Client: The target is a HigA family addiction module antitoxin from the Terrabacteria group.

Target sequence: MHIAYRLAKEIHIPQSRISDILSGERGITADTAMRFAMYFGTTPQFWLNIQNQYDLDMLKVSGKIVNMSDIRPYNLMQG

Starting nanobody, numbered sequentially along the chain: QVQLQESGGGLVQAGGSLRLSCTYSGQTSSVRGAGWFRQAPGKERETVATILIRDGGTQYADAVKGRFTISRDNAKDTVYLEMNSLKPEDTAVYYCASFVLSPSVGSLVNWGQGTQVTVSS

Predicted structure:
Amino acid sequence: MHIAYRLAKEIHIPQSRISDILSGERGITADTAMRFAMYFGTTPQFWLNIQNQYDLDMLKVSGKIVNMSDIRPYNLMQG
Amino acid sequence: QVQLQESGGGLVQAGGSLRLSCTYSGQTSSVRGAGWFRQAPGKERETVATILIRDGGTQYADAVKGRFTISRDNAKDTVYLEMNSLKPEDTAVYYCASFVLSPSVGSLVNWGQGTQVTVSS
Repeated sequence: MHIAYRLAKEIHIPQSRISDILSGERGITADTAMRFAMYFGTTPQFWLNIQNQYDLDMLKVSGKIVNMSDIRPYNLMQG
Repeated sequence: QVQLQESGGGLVQAGGSLRLSCTYSGQTSSVRGAGWFRQAPGKERETVATILIRDGGTQYADAVKGRFTISRDNAKDTVYLEMNSLKPEDTAVYYCASFVLSPSVGSLVNWGQGTQVTVSS
């Protein structure tokens, strides 16, 4: 609790936003990525890429990729 | 929680090389990124290099491009910083950091204790 509170206070966002990001209920937006970058000394792209990796991992764990198995690659041959 | 242990620092002559290691333990599957940071006396901590754990994407500070290489060995939960062509201005305490996206860890960033690198002229 105090760690999320301190971070939220230092980067001027609600504590609930930090908690929601950590839980996966809220994605890291460009605004939040910039705030994290300023606070932690990274680029904002680093945080956005972490979010992208998380999203792809969750897609794999969810089993939703099985529902995509019928998607065919684009066929440049016009039939 | 994620714990970090740095190693590999020391004293080296200008033009020399060092390899830093950072091994993380605990809830390591939650580590999404890692980085090396440094702080020289009287200066603010600055980013040296970052790496994305899953795809290996890297970023470097301009001052170290072409001389330093960050890499990871996910089987060992370890991130490395290979430092070549070292200069006296690279003298600093080097810190490893892990970047986490998981509620069970309770923090976004975990820091190591730091390892001293001293480059003599």

Consultant: Every structure and binding outcome here is a computed prediction, with no experimental measurement behind it.

Client: What does Ala34→Val + Phe99→Leu + Ser102→Pro do to the binder?

Consultant: It brings a large predicted loss, so the starting design stays as the template. Binder Phe99, in CDR3, lies against the target's aromatic Phe40, Phe46 and Trp47, while Ala34 and Ser102 only graze the target. Leucine may cover that patch less well, but the variant has no reliable placement, and any of the mutations could be responsible.

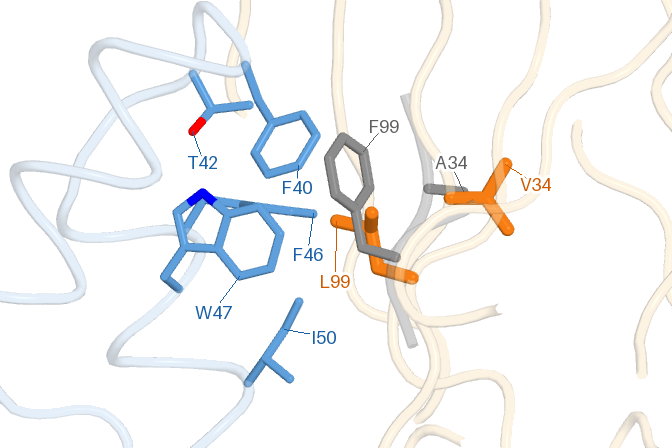
Phe99→Leu + Ala34→Val near target Phe40, Phe46 and Trp47, with old side chains gray, new ones orange and target residues blue. Here and below, any dashes link polar atoms that lie close in one sampled model; the text goes by what most predictions agree on, which may be fewer bonds.

Client: And Ile53→Asp + Leu101→Ser?

Consultant: Predicted affinity decreases. Binder Ile53 has no consistent partner, whereas Leu101 in CDR3 touches target Ile21, Ile50 and Tyr54. A small polar serine plausibly suits that greasy surface poorly, though its own contacts are uncertain.

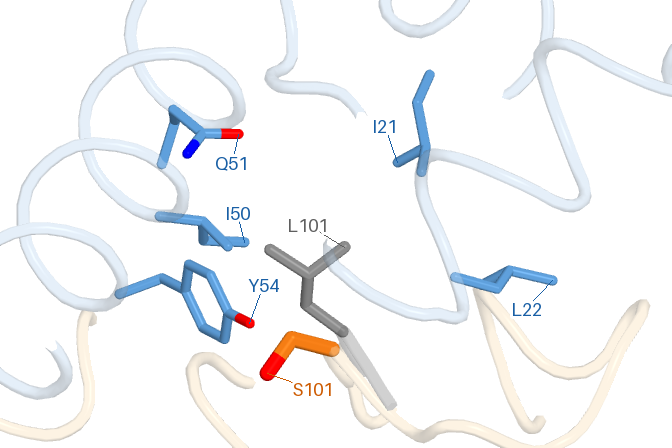
Leu101→Ser beside target Ile21, Ile50 and Tyr54.

Client: How about Leu52→Val + Gln59→His, in CDR2?

Consultant: Predicted affinity is essentially unchanged, and the template stays. Valine keeps leucine's contacts with target Phe46 and Asn49, and histidine meets target Thr43 as glutamine does. Elsewhere, binder Asp55 gains a hydrogen bond to target Gln53, while binder Pro103 loses touch with target Leu22.

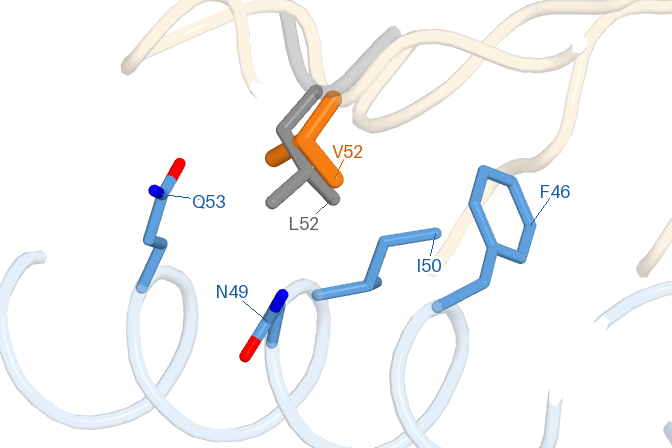
Leu52→Val next to target Phe46 and Asn49.

Client: What comes of Leu52→Phe + Phe99→Ile?

Consultant: The modelled interface deteriorates sharply. Both original side chains touch target Phe46, so adding a ring at one position and removing one at the other may spoil the fit around it. There is no dependable bound model to check this against.

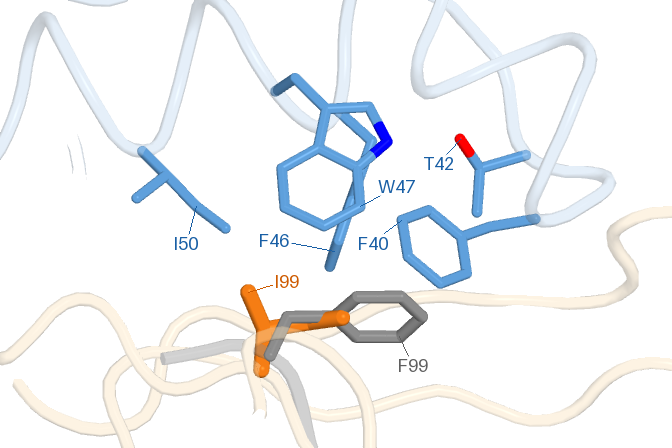
Phe99→Ile facing target Phe40, Phe46 and Trp47.

Client: What about Gly33→Phe + Ile53→Val + Leu101→Trp?

Consultant: That is a large predicted loss. Binder Gly33, in CDR1, brushes target Phe46 and Ile50, and binder Leu101 also meets that isoleucine. Bulky rings could crowd this area, although the variant's position on the target is unresolved.

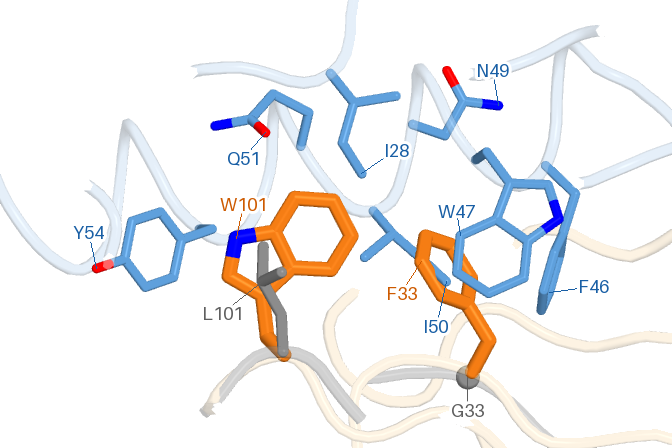
Leu101→Trp + Gly33→Phe overlaid on the template's pose, near target Phe46, Ile50 and Tyr54.

Client: And Arg54→Tyr + Leu108→Arg?

Consultant: Predicted affinity decreases steeply. In the template, Arg54 forms a salt bridge with target Asp57, and Leu108 in CDR3 nestles among target Leu22, Phe36, Phe40 and Trp47. The new contacts are unknown, but burying a charge among hydrophobic groups is generally costly, which makes binder Arg108 a likely culprit.

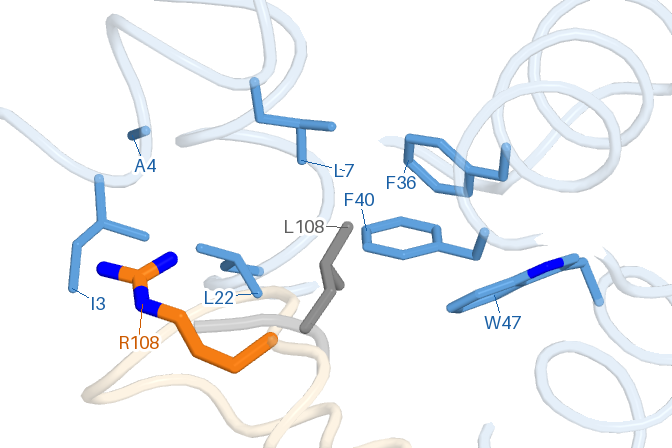
Leu108→Arg overlaid on the template's pose, among target Leu22, Phe36, Phe40 and Trp47.

Client: How does Arg54→Lys + Pro103→Ser fare?

Consultant: The modelled interface holds about level, so neither mutation is kept. Lysine preserves the contact with target Gln53 and the salt bridge to Asp57, though it sits near the target's similarly charged Lys60. Serine still touches target Ser23 and trades proline's packing against target Leu22 for a hydrogen bond between backbones. Binder Leu101 also parts from target Ile21.

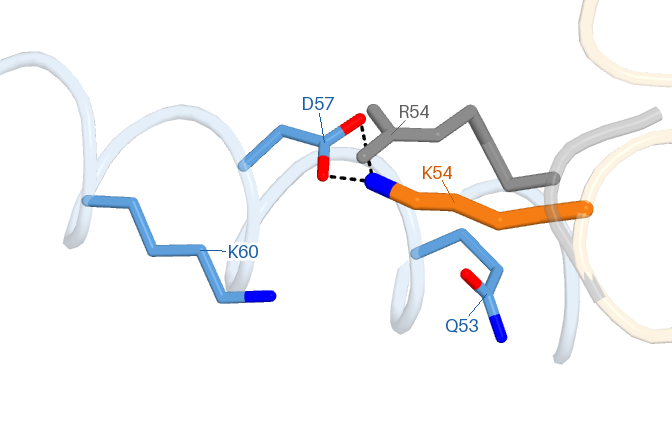
Arg54→Lys with target Gln53, Asp57 and Lys60.

Client: What happens with Ala34→Trp + Gln59→Ile?

Consultant: A large predicted loss follows. Binder Ala34 just reaches target Phe46, and binder Gln59 rests on target Thr43. Tryptophan may be too big, or isoleucine a poor partner for a polar threonine. Without a trustworthy pose, the cause stays open.

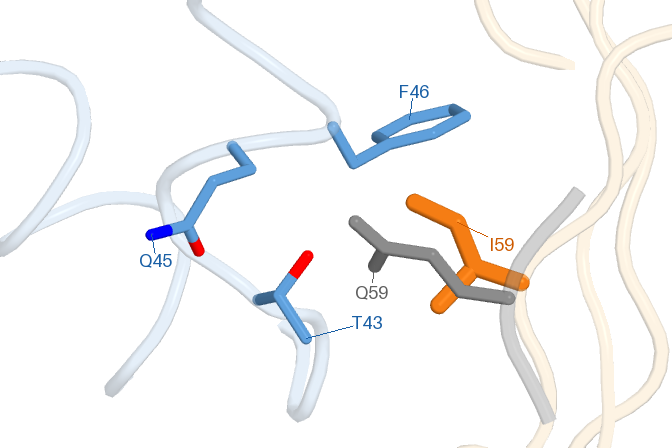
Gln59→Ile near target Thr43, Gln45 and Phe46.

Client: And Phe99→Tyr + Ser102→Leu?

Consultant: The modelled interface deteriorates badly. Tyrosine adds a hydroxyl where phenylalanine meets the target's aromatic patch, possibly with no hydrogen-bond partner. Leucine adds bulk where serine skims target Leu22. Either could matter, and no clear bound arrangement emerges.

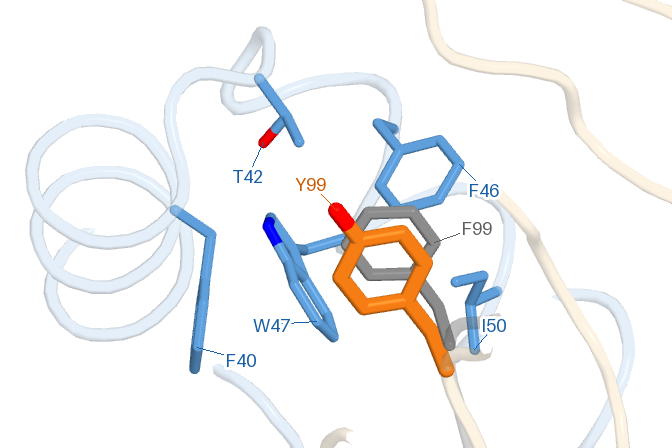
Phe99→Tyr beside target Phe40, Phe46 and Trp47.

Client: What does Gly33→Asn + Leu101→Met give?

Consultant: Predicted affinity decreases greatly. Methionine stays hydrophobic but is more flexible than the leucine lying on target Ile21, Ile50 and Tyr54. Asparagine needs room near target Phe46 that glycine does not. Crowding is possible, though the complex is too uncertain to show it.

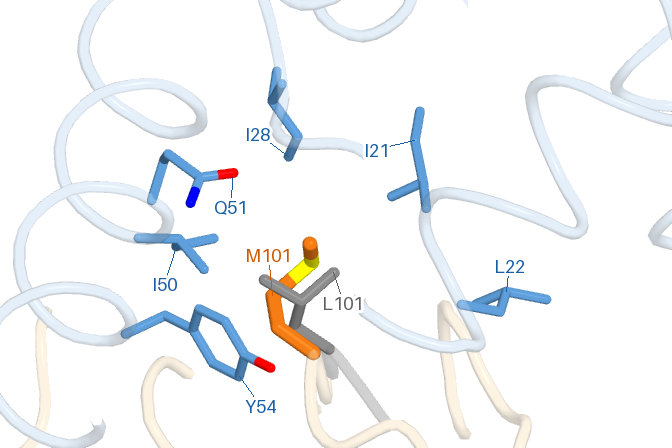
Leu101→Met with target Ile21, Ile50 and Tyr54.

Client: How about Phe99→Val + Val109→Trp?

Consultant: Predicted affinity increases, and this variant becomes the template. Binder Val109 touches only target Phe40, whereas tryptophan spans Phe40, Phe46 and Trp47. The smaller binder Val99 gives up target Phe40, keeps Phe46 and Trp47, and adds Ile50. The mutations may be complementary, with valine making room for a ring arriving from another CDR3 position. The gain comes even though binder Thr47 loses its hydrogen bond to the backbone of target Gly41, and binder Leu101 loses target Ile21.

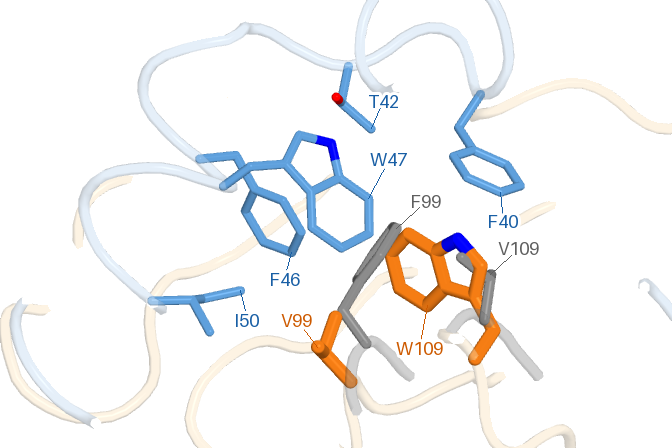
Phe99→Val + Val109→Trp against target Phe40, Phe46, Trp47 and Ile50.

Client: On that template, what about Gly33→Phe + Ser107→Thr?

Consultant: The predicted loss is large. Binder Ser107 only skims target His2 and Leu22, and threonine is a modest change. Suspicion falls more on the ring replacing glycine beside target Phe46 and Ile50, although the variant cannot be placed reliably.

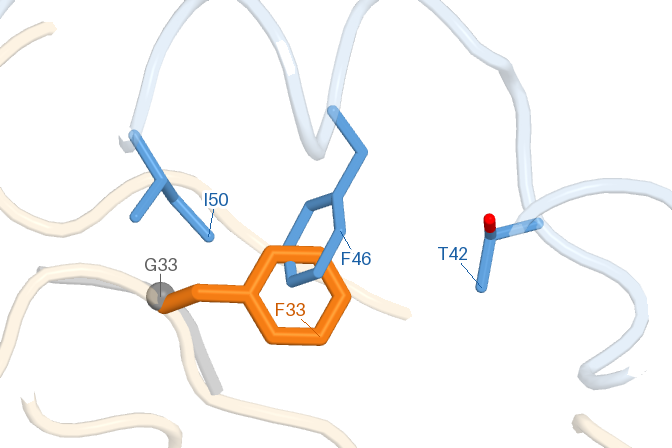
Gly33→Phe overlaid on the template's pose, by target Thr42, Phe46 and Ile50.

Client: And Leu52→Ile + Leu101→Tyr + Leu108→Phe?

Consultant: The modelled interface deteriorates severely. In this template, Leu52 meets target Phe46, Asn49 and Ile50, Leu101 meets target Tyr54, and Leu108 sits among target Leu7, Leu22, Phe36, Phe40 and Trp47. The replacements remain largely hydrophobic yet yield no settled pose, suggesting that shape matters too.

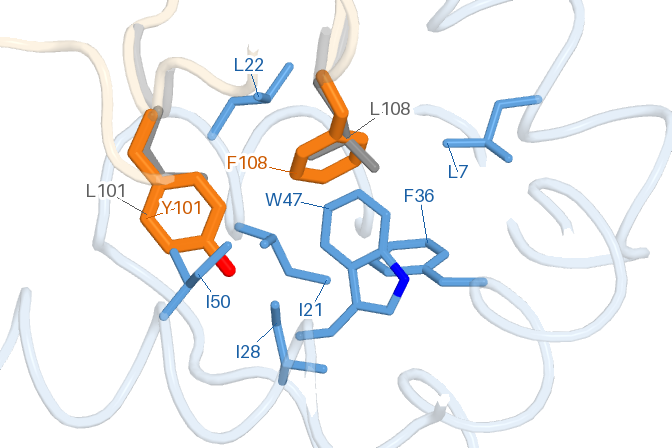
Leu108→Phe + Leu101→Tyr near target Leu7, Leu22, Phe36, Trp47 and Ile50.

Client: What comes of Arg54→His + Ser104→Lys + Gly106→His?

Consultant: This is a predicted gain, and all three mutations enter the template. Binder Gly106 has a backbone hydrogen bond with target Ala4. Histidine there bonds backbone to backbone with target Leu22 instead, and lies against Leu22, Gly24 and Tyr54. The backbone of binder Ser102 also gains a hydrogen bond to that tyrosine.

Binder His54 gives up the salt bridge to target Asp57 but hydrogen-bonds to Gln53, which binder Arg32 stops touching. Lysine at 104 only grazes target Ser23, where serine had no steady partner. The added packing at 106 is a plausible contributor, but no variant isolates it.

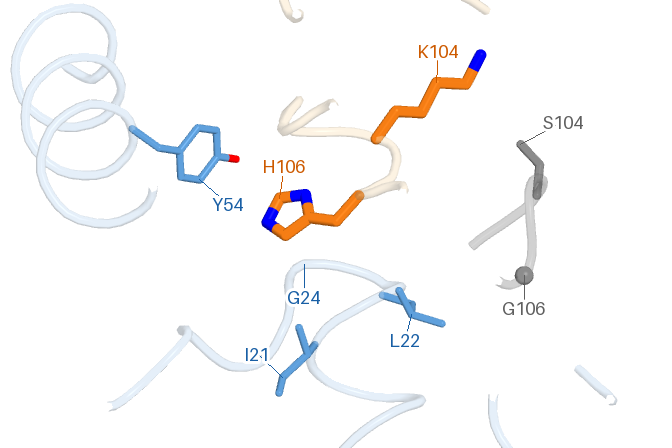
Gly106→His + Ser104→Lys near target Ile21, Leu22, Gly24 and Tyr54, with the old binder overlaid on the new pose.

Client: How does Ile51→Val + His54→Asn + Leu108→Tyr do?

Consultant: Predicted affinity decreases sharply. Binder Ile51 hardly reaches target Phe46, binder His54 bonds to target Gln53, and binder Leu108 contacts target Leu22, Phe36 and Trp47. Tyrosine may be too large and polar for that pocket, though the new contacts cannot be assigned.

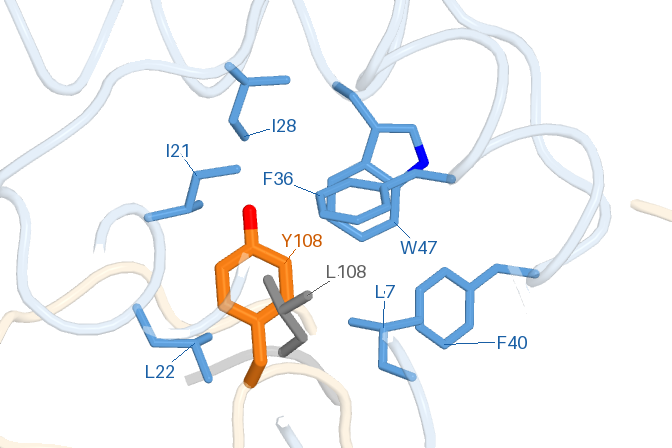
Leu108→Tyr among target Leu22, Phe36, Phe40 and Trp47.

Client: And Gly33→Ser + Leu108→Ile?

Consultant: Again there is a large predicted loss. Serine adds only a small side chain near target Phe46 and Ile50, and isoleucine merely moves a branch beside target Leu22, Phe36 and Trp47. That no convincing complex results suggests a tight steric requirement at one or both positions.

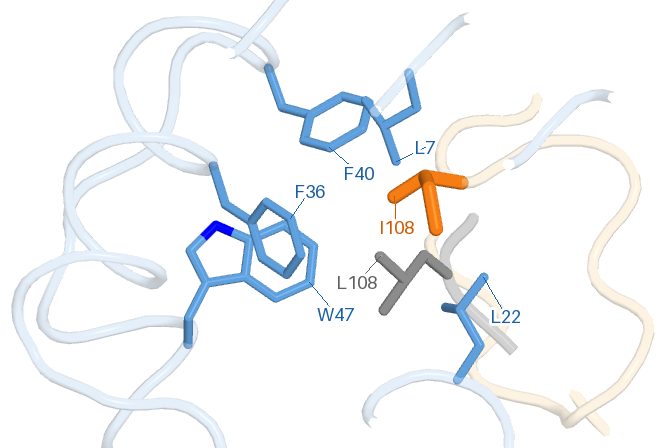
Leu108→Ile beside target Leu22, Phe36 and Trp47.

Client: What about Leu52→Trp + Ser102→Trp + Trp109→Val?

Consultant: The modelled interface deteriorates. Binder Trp52 keeps leucine's partners and adds a hydrogen bond to the backbone of target Phe46. Binder Trp102 trades serine's bond to target Tyr54 for one to the Ile21 backbone, and touches target Gly24, Ile28, Ile50, Gln51 and Tyr54.

However, valine at 109 keeps only target Phe40, abandoning Phe46 and Trp47. The binder also shifts, its Thr47 and Gln59 contacts rearrange, and its Arg32 loses a salt bridge to target Asp57. The added contacts apparently cannot make up for what is lost.

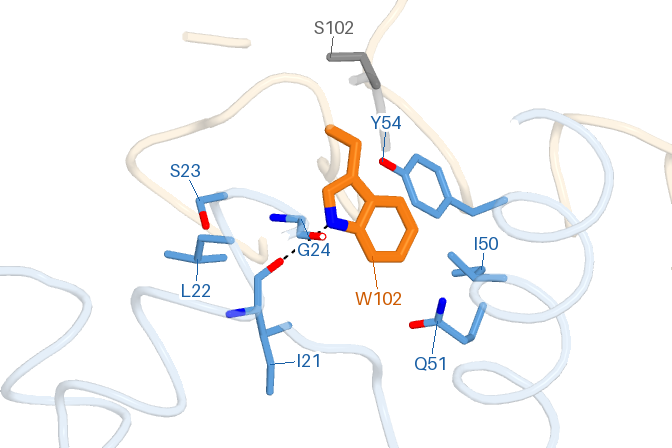
Ser102→Trp with target Ile21, Gly24, Ile50, Gln51 and Tyr54.

Client: What happens with Arg32→Tyr + Ser102→Ala?

Consultant: The modelled interface improves, and both mutations are kept. Binder Arg32, in CDR1, lies on target Ile50 and Tyr54 and pairs with Asp57. Tyrosine retains that packing, extends it to target Gln53 and Asp57, and replaces the salt bridge with a hydrogen bond. A ring with a polar tip seems to suit this mixed helical surface, though the alanine may contribute too. Binder position 102 loses its hydrogen bond to target Tyr54 and now just brushes it, and binder His54 loses its bond to target Gln53.

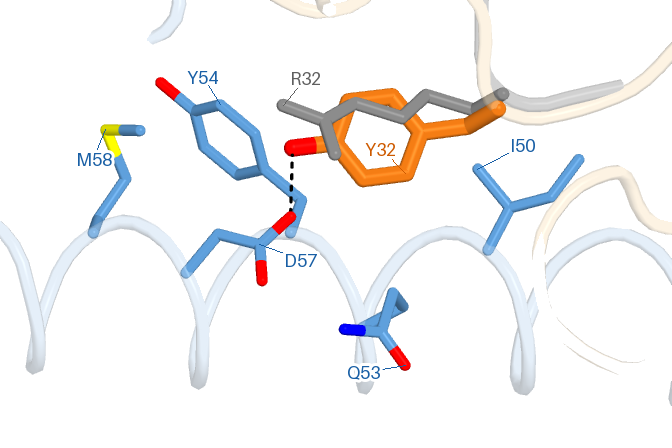
Arg32→Tyr against target Ile50, Gln53, Tyr54 and Asp57.

Client: Which design is best overall?

Consultant: The one carrying Arg32→Tyr + Arg54→His + Phe99→Val + Ser102→Ala + Ser104→Lys + Gly106→His + Val109→Trp. It shows a large predicted gain over the start, with a confidently modelled interface.

Its sequence is: QVQLQESGGGLVQAGGSLRLSCTYSGQTSSVYGAGWFRQAPGKERETVATILIHDGGTQYADAVKGRFTISRDNAKDTVYLEMNSLKPEDTAVYYCASVVLAPKVHSLWNWGQGTQVTVSS

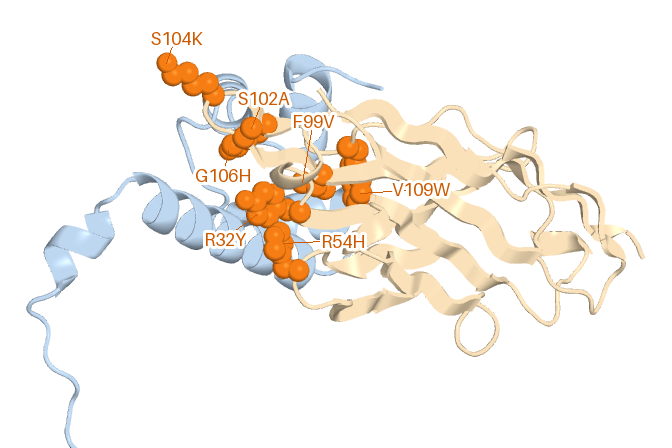
The whole final complex, with the target pale blue, the binder pale orange and side chains that differ from the start as orange spheres.

Client: So what does this target want from a binder?

Consultant: The predictions favor closely fitted hydrophobic cover for target Phe40, Phe46 and Trp47. The binder supplies it with a large aromatic at 109 paired with a small valine at 99, supported by Thr50 and Leu52. Binder Leu108 reaches the adjoining pocket at target Leu22 and Phe36, and binder Leu101 covers target Ile50 and Tyr54.

Around that core, they favor rings with polar groups: binder Tyr32 along the target helix from Ile50 to Asp57, His106 by target Leu22 and Tyr54, and His54 by target Gln53. Neither starting salt bridge to target Asp57 appears essential. Binder Thr47, Gln59 and Pro103 add contacts at target Gly41, Thr43 and Met58, respectively.

The predictions also favor keeping binder Gly33, Ala34, Leu101 and Leu108, since every variant altering them fares worse, though always alongside other mutations. They argue against bulk at 33 and 34, against charge or a new shape at 108, and against giving up the ring at 109 for contacts elsewhere.